# Minibinder substitutions against UPF0473 protein GTNG_2486

A tryptophan on the last helix of the target, UPF0473 protein GTNG_2486 from Geobacillus thermodenitrificans, marks a hydrophobic patch ringed by acidic residues. The starting design, an 88-residue minibinder, meets this patch and the neighbouring strands with its N-terminal loop and helices 1 and 3. All structures and binding outcomes here are computational estimates, and none has been measured.

Target sequence: MEHGDRHITVVDEQGNEQLCEILFTFESDDFGKSYVFYYPVSAEAEDEDGETEVHVSAFIPGDENEEGELLPIETEEEWDMIEEVWNTFCAEQEEGEE

Starting binder sequence: NSNFSPRGMRLKKELIEAAAKFSIRNLMRMLDRLEKLARDDPELARLIRELRRVLRRAEAALGTEEADTIMNRAWYIFLQIMQIKARQ

This is the structural model for those sequences.
Amino acid sequence: MEHGDRHITVVDEQGNEQLCEILFTFESDDFGKSYVFYYPVSAEAEDEDGETEVHVSAFIPGDENEEGELLPIETEEEWDMIEEVWNTFCAEQEEGEE
Amino acid sequence: NSNFSPRGMRLKKELIEAAAKFSIRNLMRMLDRLEKLARDDPELARLIRELRRVLRRAEAALGTEEADTIMNRAWYIFLQIMQIKARQ
């Protein structure tokens, strides 16, 4: 019934569609790309502790030739930046809990 | 070859609620960058204006039960913006 959802359908490397929920996005000046952090919402995706692996893809907002297509992360430098973003996000939440 | 983090970023449920503040900040930055492109695209300009308004409402609602619902609306508009660019 609701149309205001935050789900995207992502095709994995096996060709299977997975329903995922957006966690947040991040804008990088250094790489000129945007990044979306998301996680699969199926019960099979949760581990024993109720935790789910977070996935990240790139996109370029305003790219005239993309159909909202998510792009792979291509370089180790990008992954290093992504890890710093994730660590910053996590650190901000620990501060907020106190 | 993998699109997954090699270091295993794990989502704990308590992080989901906290993501709204982080998301609002980053979506506003994205919209600042898209503003230039919207000068010749009235539909995009309308969606950007609407998303900013919804993000301000979400920010004002942080810490309340309504914040999550307002953020779902924000993500819906974000996805509409992404789909419009794909159609152009």

1. The first step makes Leu11Ile and Tyr76Phe in the binder. Leu11, in the loop, touches target Leu23 and Tyr39 and shares a backbone hydrogen bond with Thr52; Tyr76, in helix 3, touches target Gly4. The prediction comes out about level, so the starting design stays. Ile11 adds target Val54 and Phe89, and Phe76 bonds backbone to backbone with target Asp5, but contacts lost along helix 1 may offset these gains.

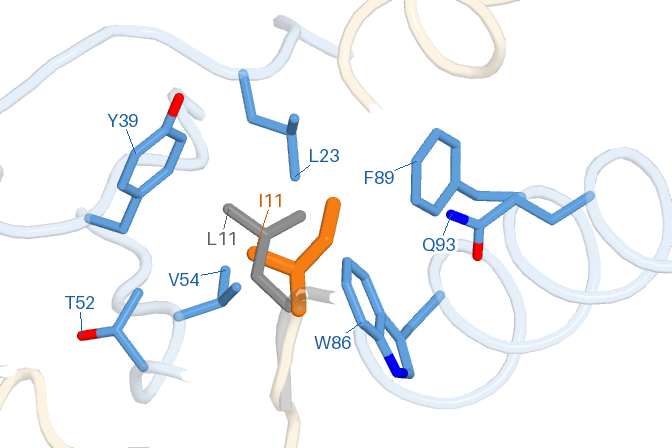
Leu11Ile, with the old side chain gray, the new one orange and target residues, including Leu23, Val54 and Phe89, blue. Throughout, dashed lines are the polar contacts of just the one model drawn; the text counts only contacts that most of the models share.

2. Phe4Met and Phe22Ile replace a loop ring touching target His55 and a helix 1 ring lying against target Phe24, Val85, Phe89 and Glu92. This pair comes out far behind in the prediction. No reliable binding arrangement emerges, so contacts cannot explain the result, though losing the well-surrounded Phe22 ring is a plausible cause.

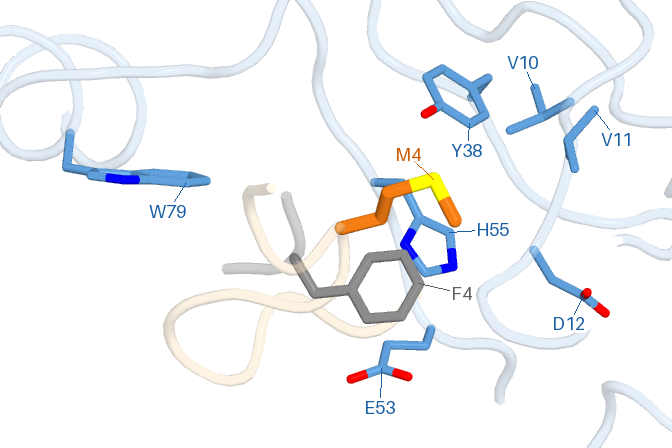
Phe4Met near target Tyr38, His55 and Trp79.

3. Met9Asn and Leu11Asn alter the loop, where Met9 touches target Phe37, Val54, Ile82 and Trp86, and Leu11 touches target Leu23 and Tyr39. The prediction puts the variant behind. The binder sits differently and neither asparagine holds a stable contact, probably because polar amides suit this hydrophobic patch poorly.

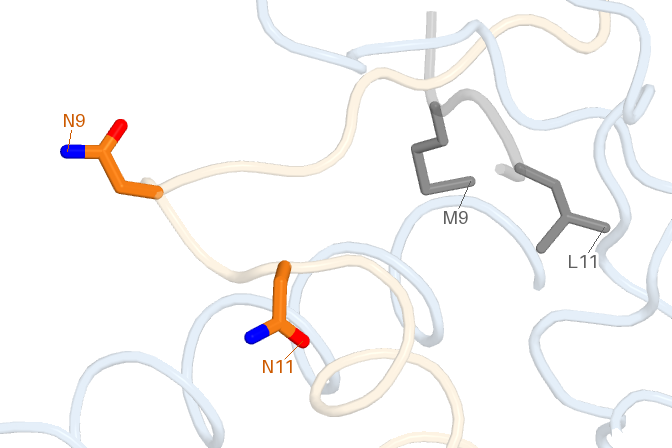
Met9Asn and Leu11Asn, with the old binder overlaid on the new pose and no target residue near enough to draw.

4. Phe4Asn, Leu11Ile and Arg25Lys come together. Phe4 touches target His55, Leu11 sits in the hydrophobic patch, and Arg25, in helix 1, forms a salt bridge with target Glu92. The design comes out behind. The binder shifts, and although Ile11 stays in the patch, Asn4 has no lasting partner and Lys25 only grazes Glu92. The lost ring contact and salt bridge may both matter.

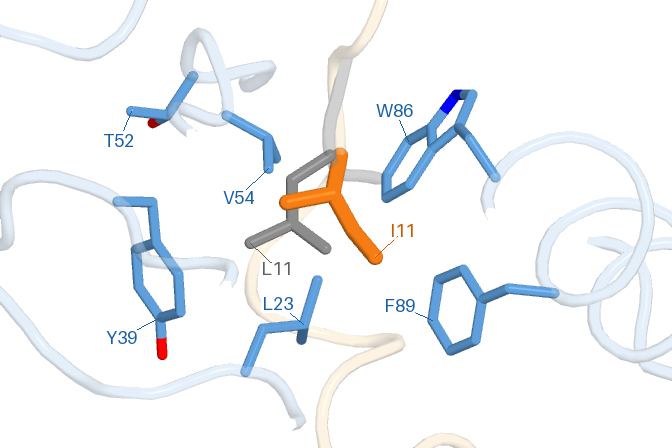
Leu11Ile among target Leu23, Tyr39, Val54 and Phe89.

5. Phe4Ser, Leu11Ile and Lys12Pro change loop residues resting on target His55, Leu23 and Glu51, respectively. In the prediction, the trio falls behind. Ser4 gains a backbone hydrogen bond with target Val56, Ile11 remains in the patch and Pro12 still meets Glu51. Binder Arg7 loses its salt bridge to target Glu83, suggesting a costly loop rearrangement.

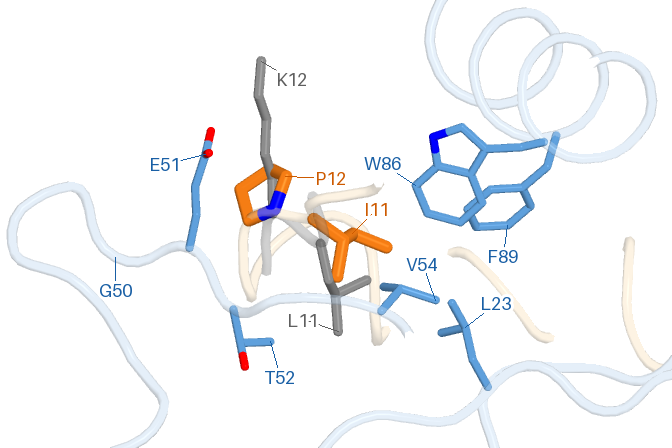
Leu11Ile and Lys12Pro beside target Glu51, Thr52 and Trp86.

6. Asn72Asp and Phe78Glu put acids on helix 3, where Asn72 touches target Gly4 and Phe78 touches target Ile22, Thr25 and Phe59. The pair comes out far ahead in the prediction and gives the best design so far. The binder shifts, with Asp72 hydrogen bonding to the backbone of target Arg6 and Glu78 to target Thr25. These polar links may seat the helix better, but neither substitution is tested alone.

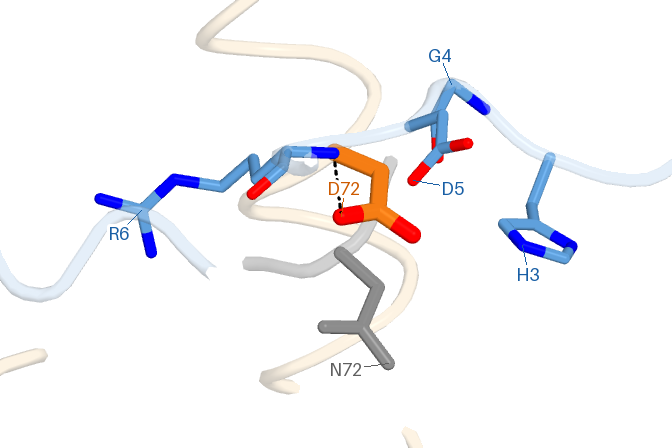
Asn72Asp beside target Gly4, Asp5 and Arg6.

7. Pro6Leu and Glu78Gln replace a loop proline lying on target Trp79 and the acid bonded to target Thr25. The result is roughly a tie, and neither is kept. Leu6 only brushes target Glu53 and His55. Gln78 preserves the Thr25 bond, suggesting that position 78 does not need a charge.

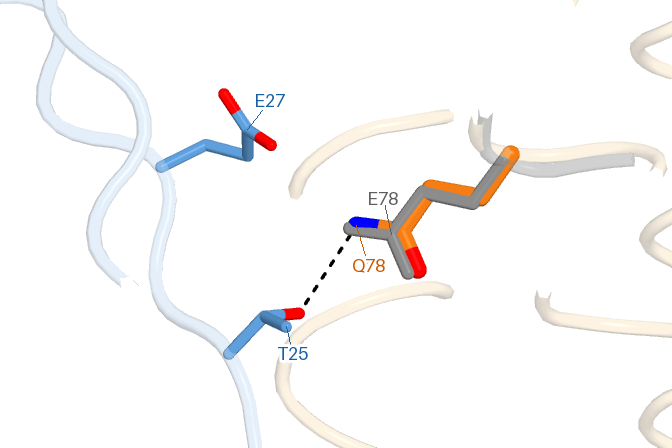
Glu78Gln with target Thr25 and Glu27.

8. Leu15Tyr and Ala18Gly change helix 1 residues that both touch target Gln93. The prediction places this design ahead, and both substitutions carry forward. Tyr15 lies along target Phe89, Cys90, Gln93 and Glu94, hydrogen bonding to the last, while Gly18 makes little contact. Binder Lys12 also gains a salt bridge to Glu94. A large ring beside a small neighbour may fit the target helix more closely.

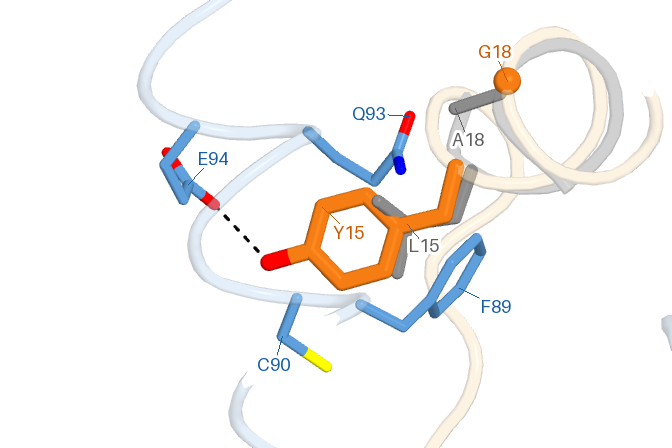
Leu15Tyr and Ala18Gly against target Phe89, Cys90, Gln93 and Glu94.

9. Next come Phe4Ser and Gln83Arg. Phe4 now only skims target Trp79, while binder Gln83, in helix 3, touches target Pro61 and bonds to the Gly62 backbone. The variant comes out about even with the best design so far, which stands. Arg83 additionally reaches target Asp63 and Ser4 has no settled contact; these peripheral positions may contribute little.

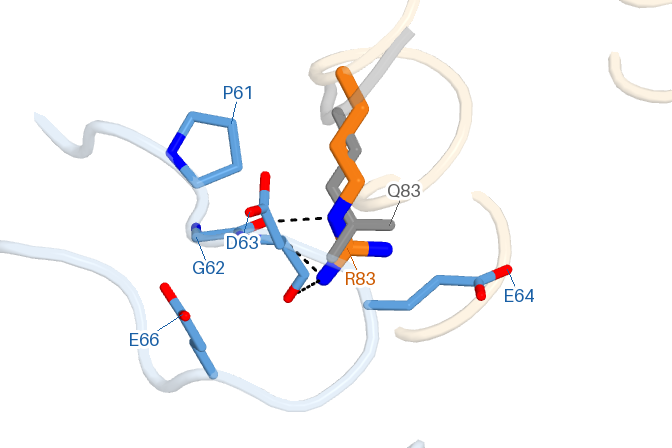
Gln83Arg near target Pro61, Gly62 and Asp63.

10. This step combines Leu11Ile, Glu14Asp and Tyr15Gln. Leu11 touches target Leu23, Tyr39, Val54 and Trp86; in helix 1, Glu14 sits near the like-charged target Glu97 and Tyr15 bonds to target Glu94. The design comes out slightly behind. Ile11 trades Tyr39 and Trp86 for target Phe89, Asp14 holds no contact, and Gln15 scarcely reaches the target helix. Lost packing may outweigh any relief from charge repulsion.

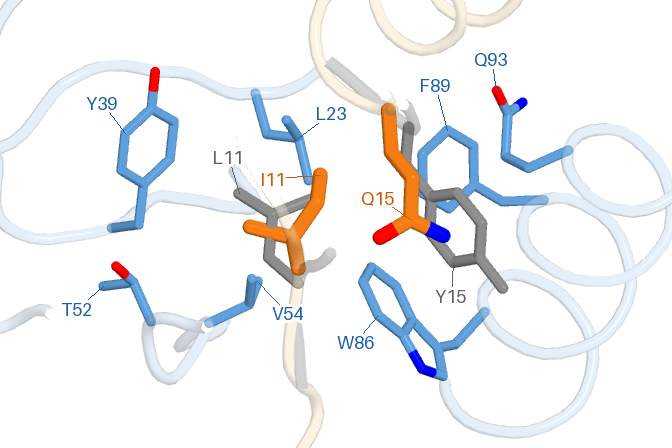
Leu11Ile and Tyr15Gln with target Leu23, Trp86, Phe89 and Gln93.

11. Thr69Lys and Trp75Asn alter helix 3, where Thr69 grazes target Glu2 and Trp75 spans target Arg6, Ile22, Thr25 and Phe59. The prediction leaves this pair behind. The binder shifts, Lys69 finds no stable partner and Asn75 only brushes Arg6. A small amide probably cannot replace the broad indole surface.

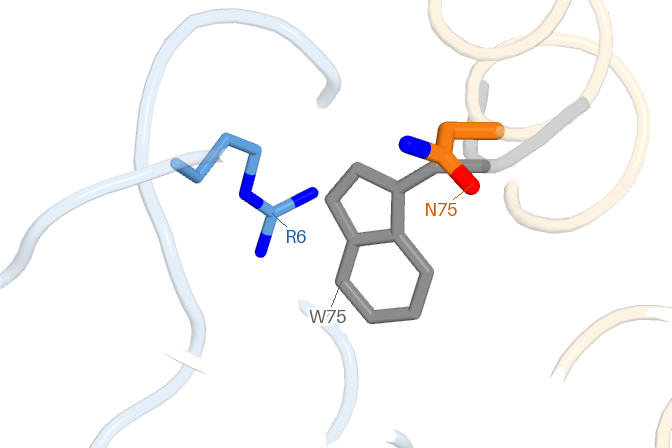
Trp75Asn near target Arg6, with the old binder overlaid on the new pose.

12. Phe4Asn and Tyr15Gln replace the ring skimming target Trp79 and the ring lying along target Phe89 to Glu94. The design finishes about level and is not adopted. Gln15 keeps target Phe89 and Gln93, and Asn4 makes only glancing contacts. New hydrogen bonds from binder Ser5 to target Glu76, Asp80 and Glu83 may compensate, or the tyrosine may not be essential.

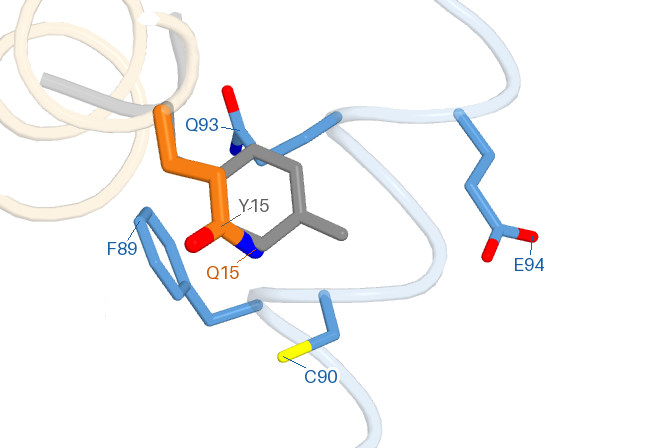
Tyr15Gln beside target Phe89, Cys90, Gln93 and Glu94.

13. Phe4Ser and Leu11Ile are joined by Arg33Lys. Phe4 skims target Trp79, Leu11 fills the patch, and Arg33, in helix 1, pairs with target Asp29 and bonds to the Glu27 backbone. This combination comes out behind in the prediction. Ser4 bonds to Trp79, Ile11 again loses target Tyr39 and Trp86, and Lys33 keeps the salt bridge but not the backbone bond. Either loss could contribute.

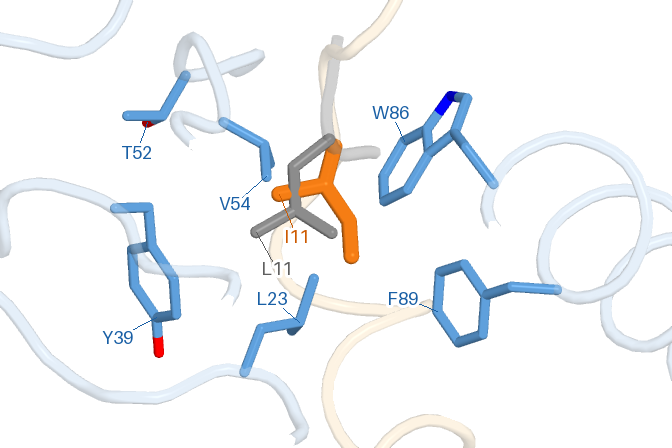
Leu11Ile among target Tyr39, Val54, Trp86 and Phe89.

14. Met9Ile and Asp72His change the loop methionine touching target Val54, Val56, Ile82 and Trp86, and the helix 3 acid bonded to the target Arg6 backbone. The variant lands behind the best design so far. Ile9 loses Val56 and Ile82, and His72 bonds to the target Asp5 backbone instead. Isoleucine's shorter reach and the loss of an acid near Arg6 are both plausible causes.

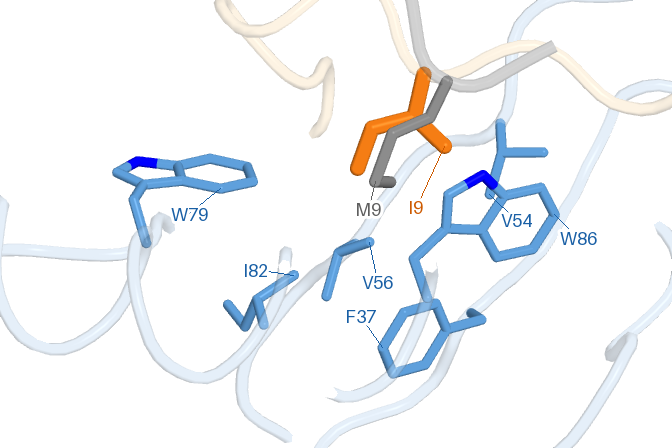
Met9Ile with target Val54, Val56, Ile82 and Trp86.

15. Ser2Asn and Gly18Phe replace a loop serine with no stable contact and the helix 1 glycine grazing target Phe89 and Gln93. In the prediction, they come out behind. Asn2 remains free and Phe18 touches Gln93, while binder Tyr15 and Lys12 both lose target Glu94. The added ring may crowd its neighbours.

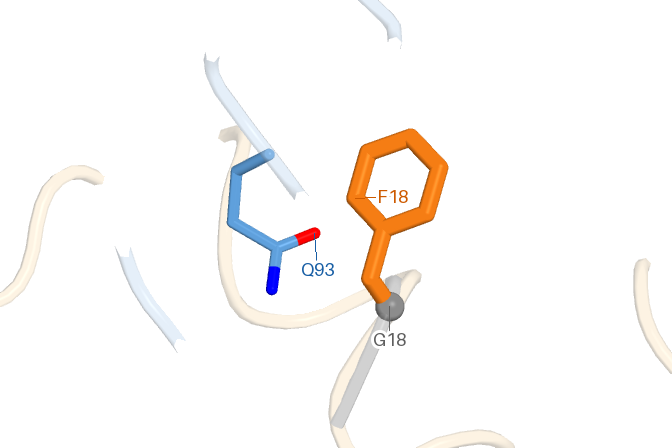
Gly18Phe next to target Gln93.

16. Arg7Tyr, Ser23Gln and Leu34Asp come together. Binder Ser23, in helix 1, touches target Phe24, whereas Arg7 in the loop and Leu34 in helix 1 now lack lasting contacts. The design comes out slightly ahead, and all three are kept. Tyr7 rests on target Glu83, and Gln23 hydrogen bonds to both the backbone and side chain of target Thr25. These gains may just outweigh placing Asp34 near the like-charged target Glu27.

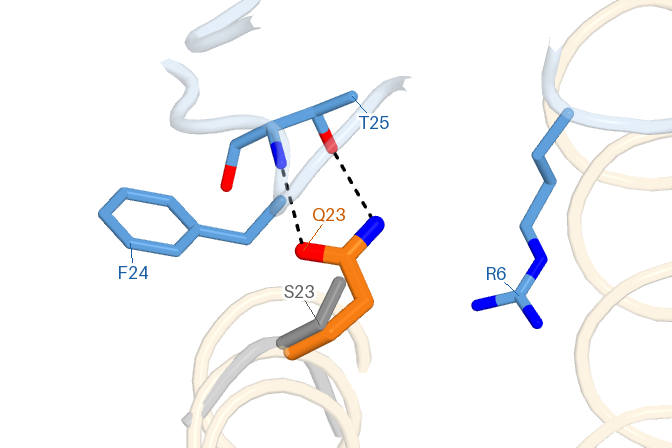
Ser23Gln with target Arg6, Phe24 and Thr25.

The design from step 16 is the best overall and comes out far ahead of the start in the prediction, with a confidently modelled interface. It carries Arg7Tyr, Leu15Tyr, Ala18Gly, Ser23Gln, Leu34Asp, Asn72Asp and Phe78Glu.

Final binder sequence: NSNFSPYGMRLKKEYIEGAAKFQIRNLMRMLDRDEKLARDDPELARLIRELRRVLRRAEAALGTEEADTIMDRAWYIELQIMQIKARQ

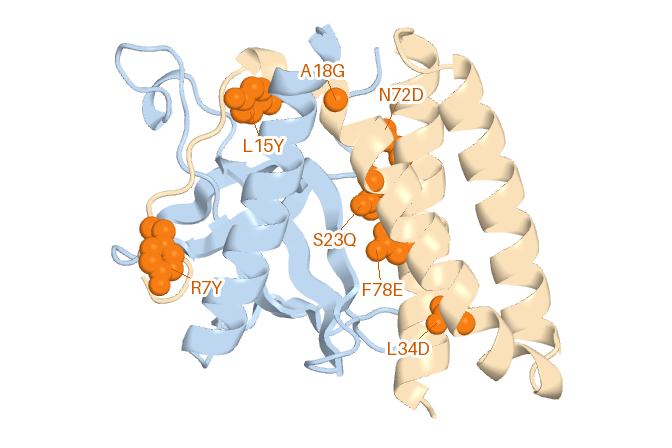
The final complex, with the target pale blue, the binder pale orange and side chains that differ from the start as orange spheres.

## What the target wants from a binder

The predictions favor hydrophobic anchors bordered by hydrogen bonds, although every step changes several residues, so individual roles are inferred. Binder Met9 and Leu11 fill the patch around target Trp86 while their backbones pair with target Val54 and Thr52. Large aromatic side chains suit binder position 22, against target Phe24 and Phe89, and position 75, across target Ile22 and Phe59.

Around these anchors, the predictions favor aspartate at binder position 72 near target Arg6, and hydrogen bonds to target Thr25 from glutamate or glutamine at 78 and perhaps glutamine at 23. Tyrosine at 15 with glycine at 18 suits the target helix, though glutamine at 15 can be tolerated. Binder Arg25 and Arg33 complement the acidic rim.

The changes to avoid are those seen in designs that fall behind: small polar residues at binder positions 9, 11 or 75, loss of the ring at 22, bulk at 18 and, less certainly, isoleucine at 9 or lysine at 25 or 33. Isoleucine at 11 and replacements for Phe4 bring no predicted gain in any combination tried.